Shaping a minibinder against ribosomal protein L22 like 1

The starting design is a 76-residue minibinder that lays two helices against its target, ribosomal protein L22 like 1 from Boreoeutheria. None of these binders has been made or tested; the structures and binding effects are all computed.

Target sequence: MAPQKDKKPKKSTWKFNLDFTHPIEDGIFDSGNFEQFLREKVKVNGKTGNLGNVVHIECFKNKITVVSEKQFSKRYLKYLTKKYLKKNNLRDWLRVVASDKETYELRYFQISQDEDGSESED

Starting design: GLEKYEKEKRRLKREFNNIIRELQKVRKKIRELAEEGGDEKEYRMQKRIRKRLVRKLLRVLKRHVKVKKEEERALQ

The predicted pose of the binder on its target:
């Protein structure tokens, strides 16, 4: 009699897209460094050294796809991305914007032109 | 005295905005030249301009970090 704790083939992959085209193309955002950051920060049962087993990161044409074999929410991915931006001093310049249900974008943070306060010098 | 730090941060954000606006124009030109098979000389020129703008952008980001650290030190 073989113990069978296997066969529960529930759909156990979570896939999200990170469309970071412009910041990566401009060299402001390092996708390789971000991949390493994710591998270090995503916890798998509280254990390190299990590289690539749970989270796979694929870069293709300035788009990053994150595939997880464990439950991994879109919100958690946003949190980790914001944490990375803060650590790398990019939080003031880049916003994480949801572009659809499974996709985030990074956009440059632009300030309205009508805020000038120019009369301050005198 | 913390007003000098806020003033410099505002200046840097204005410079950032100007650079991003120019980057958007240059990207559009590069895309158009690539799609139309346009002048190779102009294509290379636009790419050089983009590289220069990115360098300016990186300097703005670096300076902003420095200003924030100076401000933190002054608040201690």
């Amino acid at each position: 009699m073989a113990p069978q704790k296997d066969k529960k083939p529930k759909k156990s992959t979570w896939k999200f897209n990170l469309d970071f085209t412009h910041p990566i193309e401009d060299g402001i955002f390092d996708s390789g460094n971000f991949e390493q950051f994710l591998r270090e920060k995503v916890k798998v049962n509280g254990k390190t050294g299990n590289l690539g087993n749970v989270v796979h990161i694929e870069c293709f044409k300035n788009k990053i796809t994150v595939v997880s074999e464990k439950q991994f929410s879109k919100r958690y991915l946003k949190y980790l991305t914001k944490k990375y931006l803060k650590k790398n001093n990019l939080r003031d310049w880049l916003r994480v914007v949801a572009s659809d249900k499974e996709t985030y974008e990074l956009r440059y943070f632009q300030i309205s032109q009508d805020e000038d306060g120019s009369e301050s010098e005198d | 005295g913390l007003e000098k730090y806020e003033k410099e941060k505002r200046r840097l954000k204005r410079e950032f905005n100007n650079i991003i606006r120019e980057l958007q124009k240059v990207r559009k030109k590069i895309r158009e030249l690539a799609e139309e098979g346009g002048d190779e000389k102009e294509y290379r020129m636009q790419k050089r301009i983009r590289k220069r703008l990115v360098r300016k952008l990186l300097r703005v980001l670096k300076r902003h970090v420095k200003v924030k650290k100076e401000e933190e030190r002054a608040l201690q």

On the binder's first helix, Lys13, Phe16 and Ile20 cover target Trp93, Tyr108, Gln110 and Ile111, while Arg27 reaches target His22 and Asp26. On the second, Leu57 and Leu58 meet target Ile28, Leu61 and His64 rest against target Trp93, and Lys68 forms a salt bridge with target Asp92.

Every substitution is in the binder. Each variant is built from, and compared with, the parent sequence, meaning the best design so far.

Does p.Phe16Leu/p.Arg21Trp/p.Leu57Asp compromise binding?

Prediction: Yes, severely, and no reliable bound structure emerges. In the parent, Phe16 lies against target Trp93 and Tyr108, and Leu57 against target Ile28 and Tyr108, while Arg21 is peripheral. Removing a ring and putting a charge into this greasy patch could each be costly.

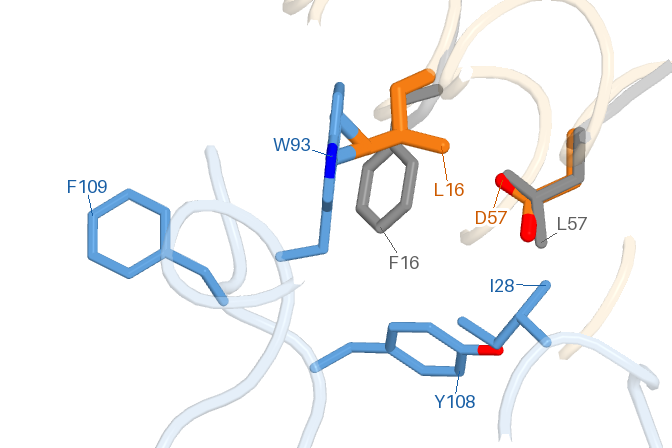
p.Phe16Leu/p.Leu57Asp near target Ile28, Trp93 and Tyr108, with old side chains gray, new ones orange and target residues blue. Throughout, dashed lines are the polar contacts of just the one model drawn; the discussion ignores those that don't recur across predictions.

Is p.Asn17Asp/p.Leu58Lys predicted to strengthen or weaken binding?

Prediction: Strengthen it. Asn17 only grazes the target, whereas Asp17 hydrogen bonds to the backbone of target Ile111; a carboxylate is a good partner for a backbone NH. Lys58 keeps leucine's contact with target Ile28 and adds Gly27. Either change may be responsible, and both enter the parent sequence.

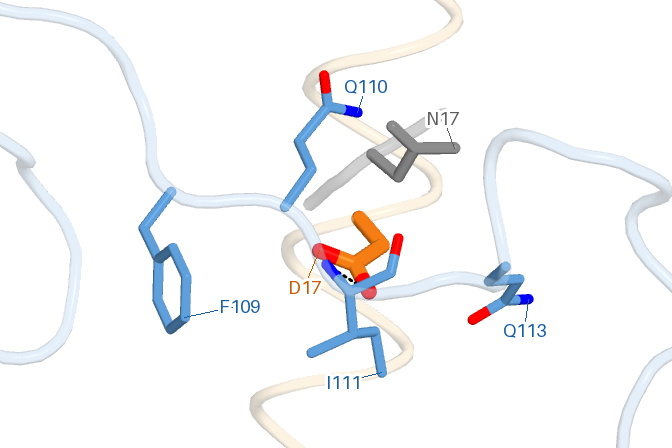
p.Asn17Asp beside target Gln110 and Ile111.

Which way does affinity move with p.Ile20Leu/p.Gln24Arg/p.Val65Thr?

Prediction: Downward. Position 20 still meets target Tyr108 and Gln110, position 24 still hydrogen bonds to target Gln110, and position 65 still touches target Asn89. The contacts leave the decline unexplained.

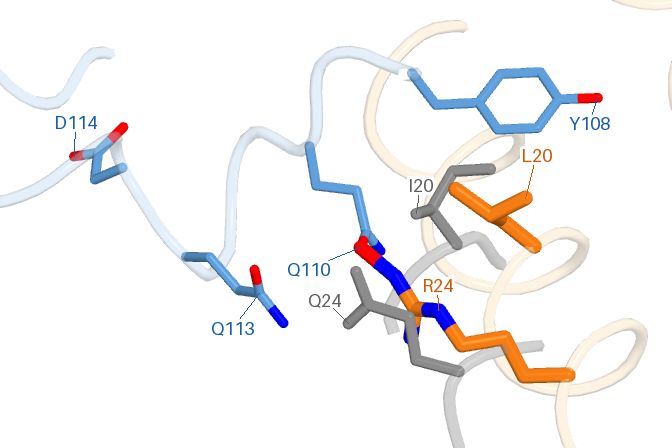
p.Ile20Leu/p.Gln24Arg beside target Tyr108 and Gln110.

Is p.Ile20Met/p.Leu61Thr expected to keep, gain or lose binding?

Prediction: Likely to lose much of it, with no dependable placement on the target. The parent's Leu61 bridges target Ile28 and Trp93, which a shorter, polar threonine may fail to do. Flexible methionine could also fit less well against target Tyr108.

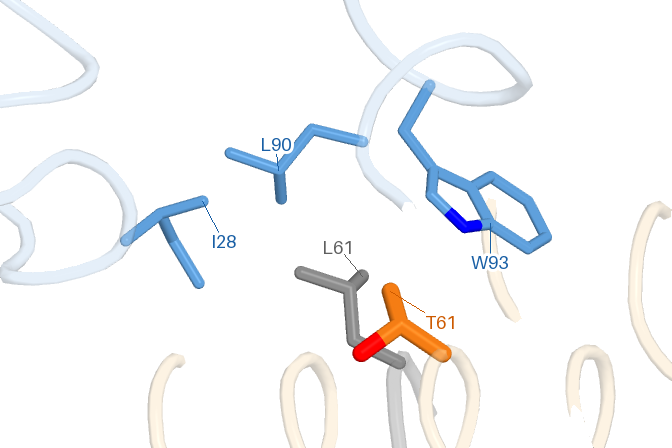
p.Leu61Thr near target Ile28, Leu90 and Trp93.

Does p.Asp17Glu/p.Leu75Ala enhance affinity over the parent sequence?

Prediction: No, it diminishes it. Glu17 bonds to the backbone of target Ser112 as well as Ile111, but binder Gln24 loses its bond to target Gln110, and packing at target Gly27 and Ile28 thins. Position 75 makes no lasting contact either way, so the longer acid may be shifting the binder.

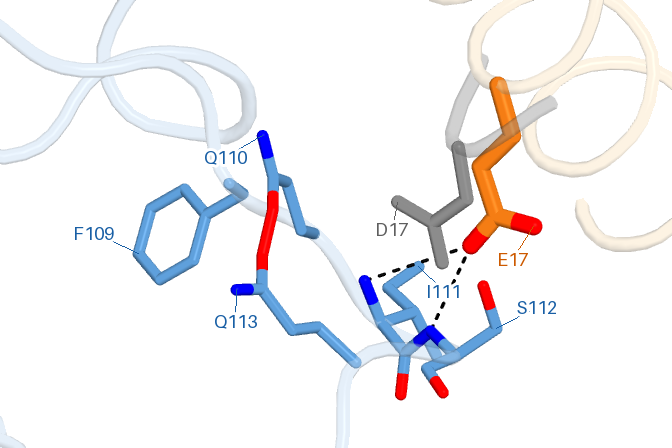
p.Asp17Glu beside target Ile111 and Ser112.

Does p.Ile20Val/p.Leu57Met compromise binding?

Prediction: It doesn't; it strengthens it. Both positions keep their partners, target Tyr108 and Gln110 for Val20 and target Ile28 and Tyr108 for Met57. Binder Lys13 and Phe16 now reach target Phe109, and Arg14 reaches target Ile111, although Lys58 leaves target Gly27. A smaller side chain beside a more pliable one perhaps lets the first helix settle closer. This becomes the parent sequence.

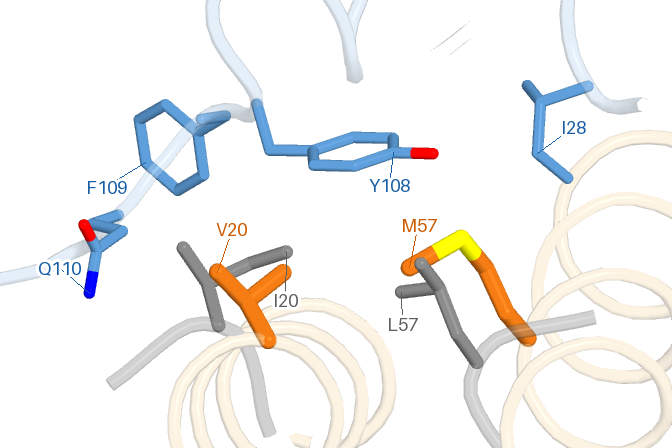
p.Ile20Val/p.Leu57Met with target Ile28, Tyr108, Phe109 and Gln110.

Is p.Phe16Ile/p.Leu61Val predicted to strengthen or weaken binding?

Prediction: Weaken it greatly, leaving the binding mode unresolved. Both original residues press on target Trp93, and Phe16 also spans target Tyr108 and Phe109. The replacements remain hydrophobic but are smaller and branch near the backbone, suggesting that shape matters here.

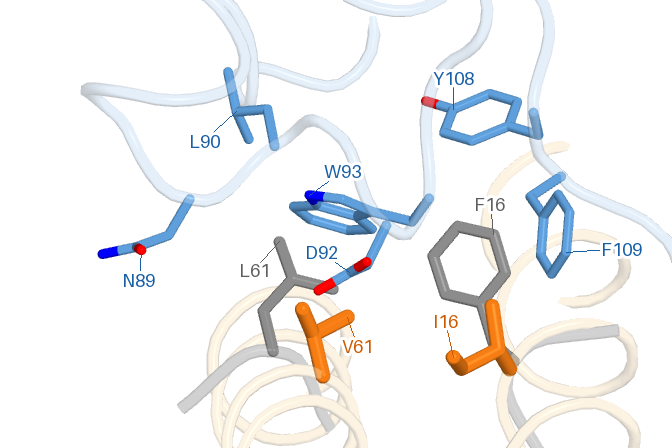
p.Phe16Ile/p.Leu61Val near target Trp93, Tyr108 and Phe109.

Which way does affinity move with p.Leu12Ser/p.Arg14Met?

Prediction: It stays about level. Position 12 only brushes target Trp93 with either residue. Met14 has less contact with target Ile111 than arginine does, while binder His64 gains a hydrogen bond to target Asp92. These edge positions seem tolerant, and the parent sequence stays.

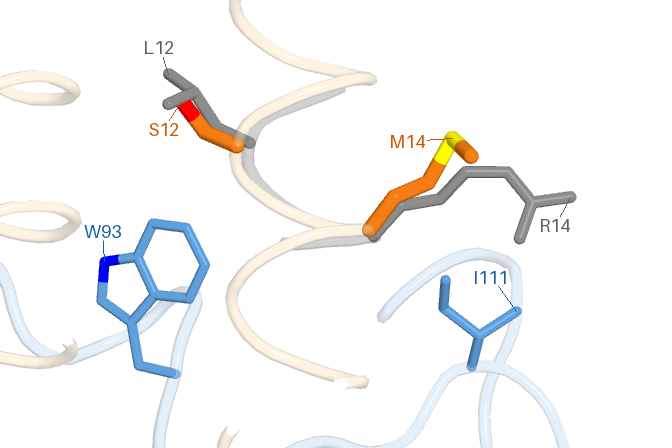
p.Leu12Ser/p.Arg14Met near target Trp93 and Ile111.

Is p.Arg21Tyr/p.Arg27Asn expected to keep, gain or lose binding?

Prediction: Likely to lose a great deal. Arg27 hydrogen bonds to target His22 and pairs with target Glu25 and Asp26, whereas Asn27 scarcely reaches His22. Position 21 remains marginal, and the first helix loses contacts with target Phe109 and Ile111. A new salt bridge from binder Arg50 to target Asp26 apparently cannot compensate.

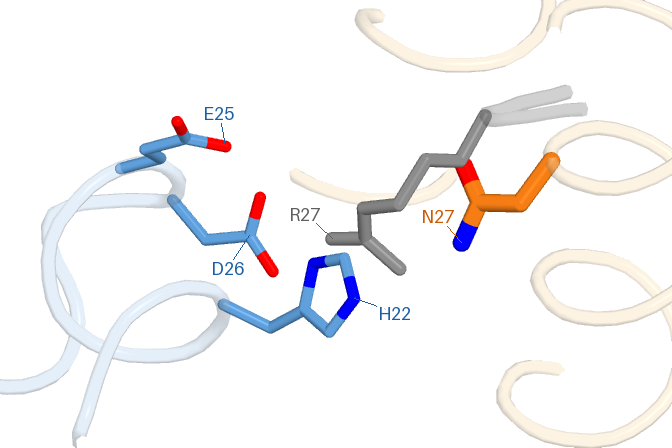
p.Arg27Asn near target His22, Glu25 and Asp26.

Does p.Leu23Phe/p.Lys68Tyr enhance affinity over the parent sequence?

Prediction: No, it falls sharply, and the complex cannot be modelled with confidence. Tyrosine lacks the charge behind Lys68's salt bridge to target Asp92. Leu23 only skims target Asp26, but a bulkier ring there might also disturb the fit.

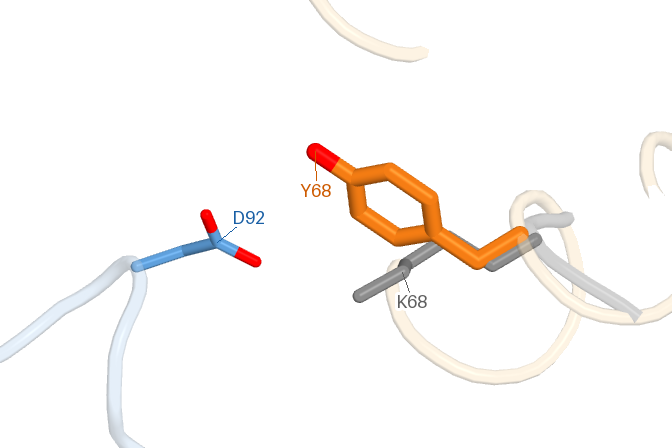
p.Lys68Tyr near target Asp92, with the variant laid onto the parent's pose.

Does p.Phe16Tyr/p.Gln24Ser compromise binding?

Prediction: Yes, it does. Tyr16 keeps its ring against target Trp93 and Tyr108 and adds hydrogen bonds to the backbone of target Trp93 and Phe109. However, short Ser24 drops the bond to target Gln110, and binder Lys13 leaves target Phe109. Those losses could mask any benefit from the hydroxyl.

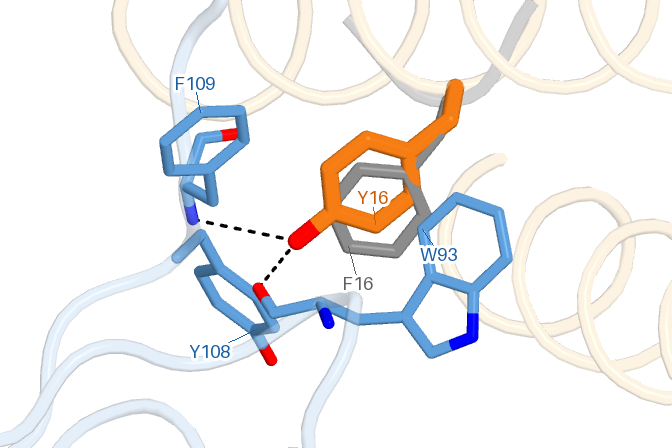
p.Phe16Tyr among target Trp93, Tyr108 and Phe109.

Is p.Lys13Phe/p.Leu61Tyr predicted to strengthen or weaken binding?

Prediction: Weaken it markedly. Both rings keep the old contacts, with Phe13 adding target Asp92 and Tyr61 adding target Asn89, Leu90 and a backbone hydrogen bond to Asn88. Yet binder Arg14 loses target Ile111, and Arg27 loses target Glu25. Extra bulk around target Trp93 may push the binder out of position.

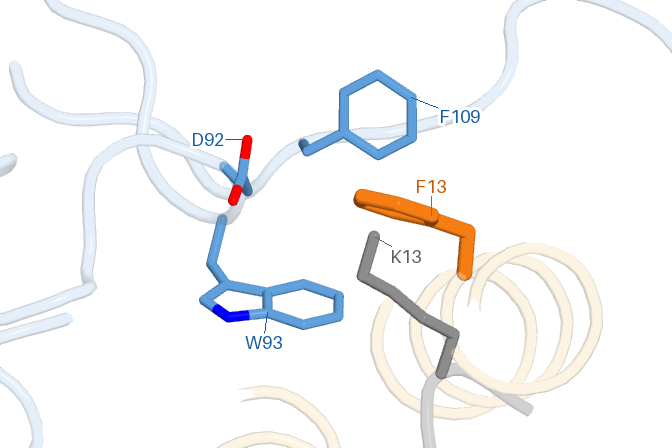
p.Lys13Phe beside target Asp92, Trp93 and Phe109.

Which way does affinity move with p.Arg27Gln/p.Leu61Lys?

Prediction: Steeply downward, without a trustworthy docked arrangement. Glutamine cannot reproduce arginine's salt bridges to target Glu25 and Asp26, and lysine brings a charge where leucine covers target Trp93. Either could contribute.

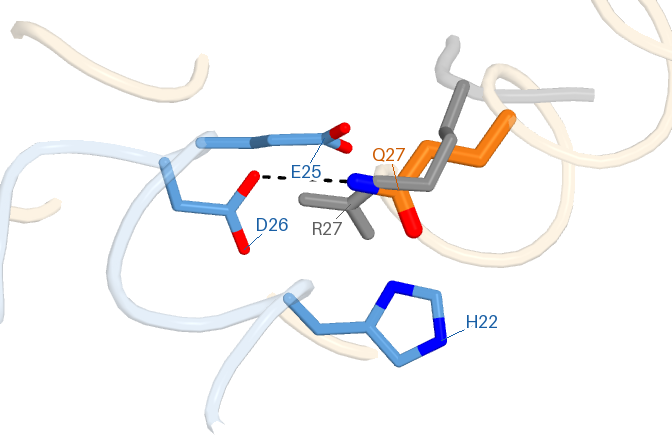
p.Arg27Gln near target His22, Glu25 and Asp26.

Is p.Phe16Ile/p.His64Val expected to keep, gain or lose binding?

Prediction: Likely to lose heavily, and how it would sit is unclear. The parent has two rings here against target Trp93, with His64 also touching target Asp92. Both Ile16 variants fare this way, which casts suspicion on that substitution without isolating it.

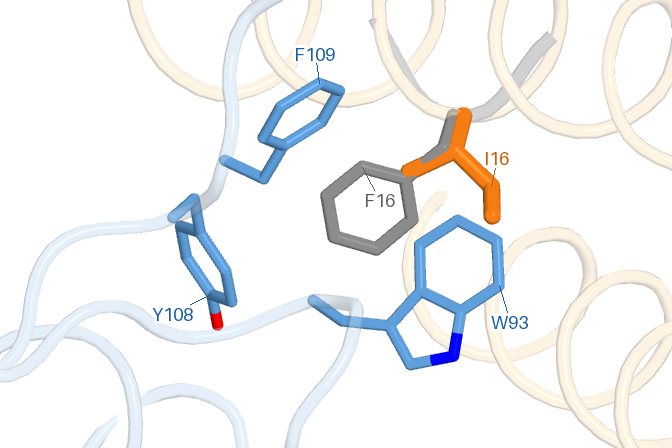
p.Phe16Ile near target Trp93, Tyr108 and Phe109, with the variant laid onto the parent's pose.

Does p.Phe16Ala/p.Val20Pro/p.Val60Pro enhance affinity over the parent sequence?

Prediction: No, it diminishes it. Ala16 retains only target Trp93, Pro20 only target Tyr108, and Pro60 slips almost clear of target Trp93. Binder Asp17 loses its backbone bond, though Lys58 gains one to target Asp26. Prolines also tend to disrupt helices, so the contacts do not explain why this fares less badly than the Ile16 variants.

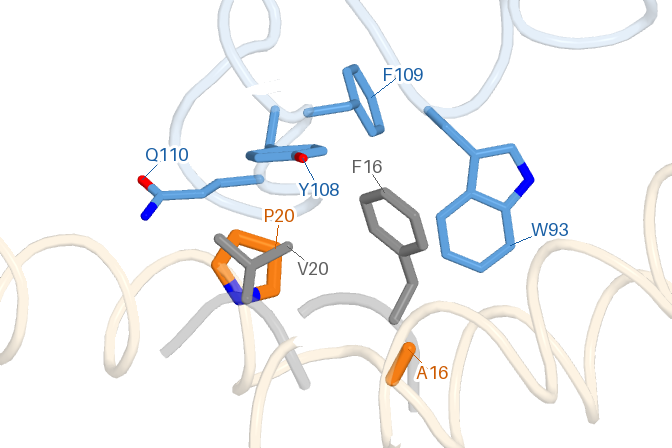
p.Phe16Ala/p.Val20Pro near target Trp93, Tyr108, Phe109 and Gln110.

Does p.Phe16Leu/p.Arg50Glu compromise binding?

Prediction: Yes, substantially. Leu16 holds target Trp93 but misses Tyr108 and Phe109. Arg50 lies at the fringe of target Glu25 and Asp26, and Glu50 makes no stable contact, possibly through repulsion. Binder Met57 and Lys58 gain contacts at target Asp26, but Arg27 loses its bonds to target His22 and Glu25.

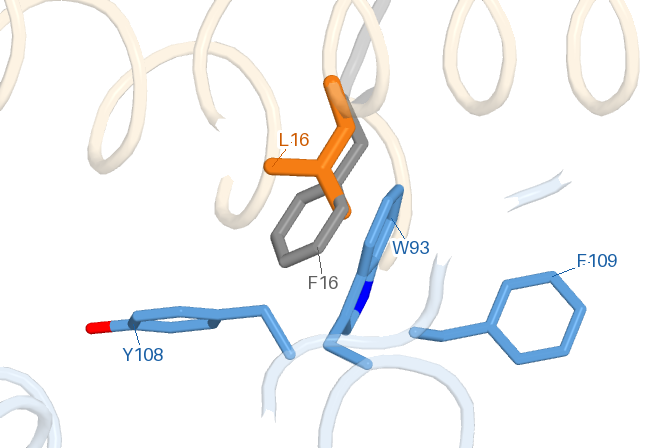
p.Phe16Leu near target Trp93, Tyr108 and Phe109.

Is p.Arg14Tyr/p.Arg27His/p.His64Asn predicted to strengthen or weaken binding?

Prediction: Strengthen it. His27 gives up the salt bridges but hydrogen bonds to target His22 and Asp26 while still packing against His22. Position 27 therefore seems to need contact with both more than it needs arginine's charge. Tyr14 keeps target Ile111, Asn64 keeps target Trp93 while releasing Asp92, and binder Leu23 now meets target Tyr108. The three share the credit and join the parent sequence.

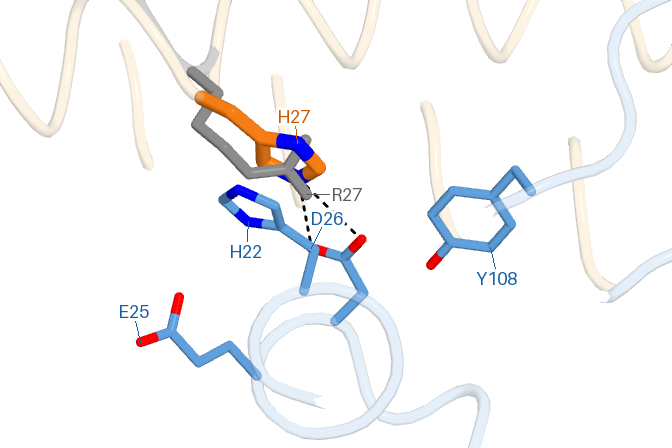
p.Arg27His with target His22, Glu25, Asp26 and Tyr108.

Which way does affinity move with p.Asp17Glu/p.Gln24Met/p.Arg50Glu?

Prediction: Far downward. Glu17 touches target Ile111 without the backbone bond, and Met24 trades the bond to target Gln110 for contact with Tyr108. Glu50 sits near the like charge of target Asp26, while binder Phe16 and Leu23 lose target Phe109 and Tyr108, respectively. Lost hydrogen bonds and repulsion plausibly add up.

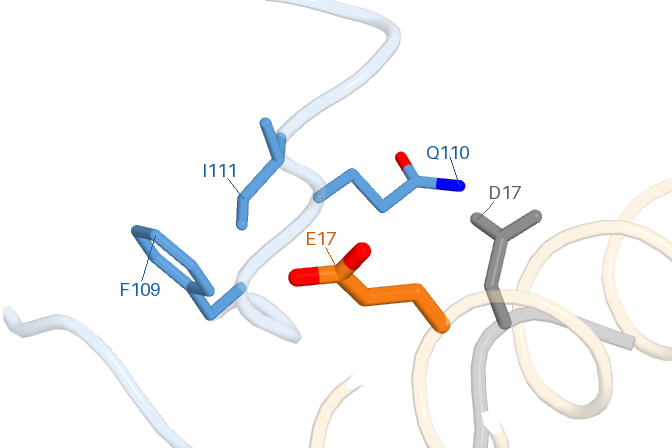
p.Asp17Glu beside target Phe109, Gln110 and Ile111.

The best design overall carries p.Arg14Tyr/p.Asn17Asp/p.Ile20Val/p.Arg27His/p.Leu57Met/p.Leu58Lys/p.His64Asn. It has a confidently modelled interface and is predicted to bind far better than the start.

Final design: GLEKYEKEKRRLKYEFDNIVRELQKVHKKIRELAEEGGDEKEYRMQKRIRKRLVRKMKRVLKRNVKVKKEEERALQ

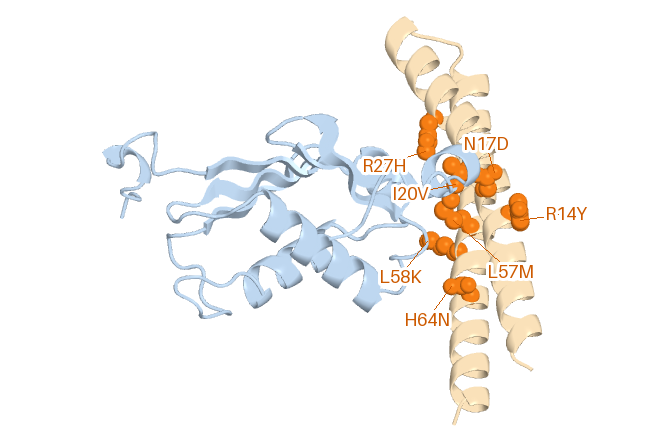
The final complex, with the target pale blue, the binder pale orange and side chains that differ from the start as orange spheres.

The predictions favor a closely fitted hydrophobic center over target Ile28, Trp93, Tyr108 and Phe109, supplied by binder Phe16, a compact Val20, a flexible Met57 and Leu61. Around it, they favor Asp17 for the backbone of target Ile111, Gln24 for target Gln110, His27 for target His22 and Asp26, and a positive Lys68 for target Asp92. Binder Lys13, Tyr14, Lys58 and Asn64 complete the rim, where more variety appears acceptable.

They disfavor replacing binder Phe16 or Leu61, lengthening Asp17, giving up Gln24, using asparagine or glutamine at 27, and placing acids at 50 or 57. Because substitutions always come in groups, each preference is an inference. Across these predictions, a new local contact counts for little when the rest of the interface loosens.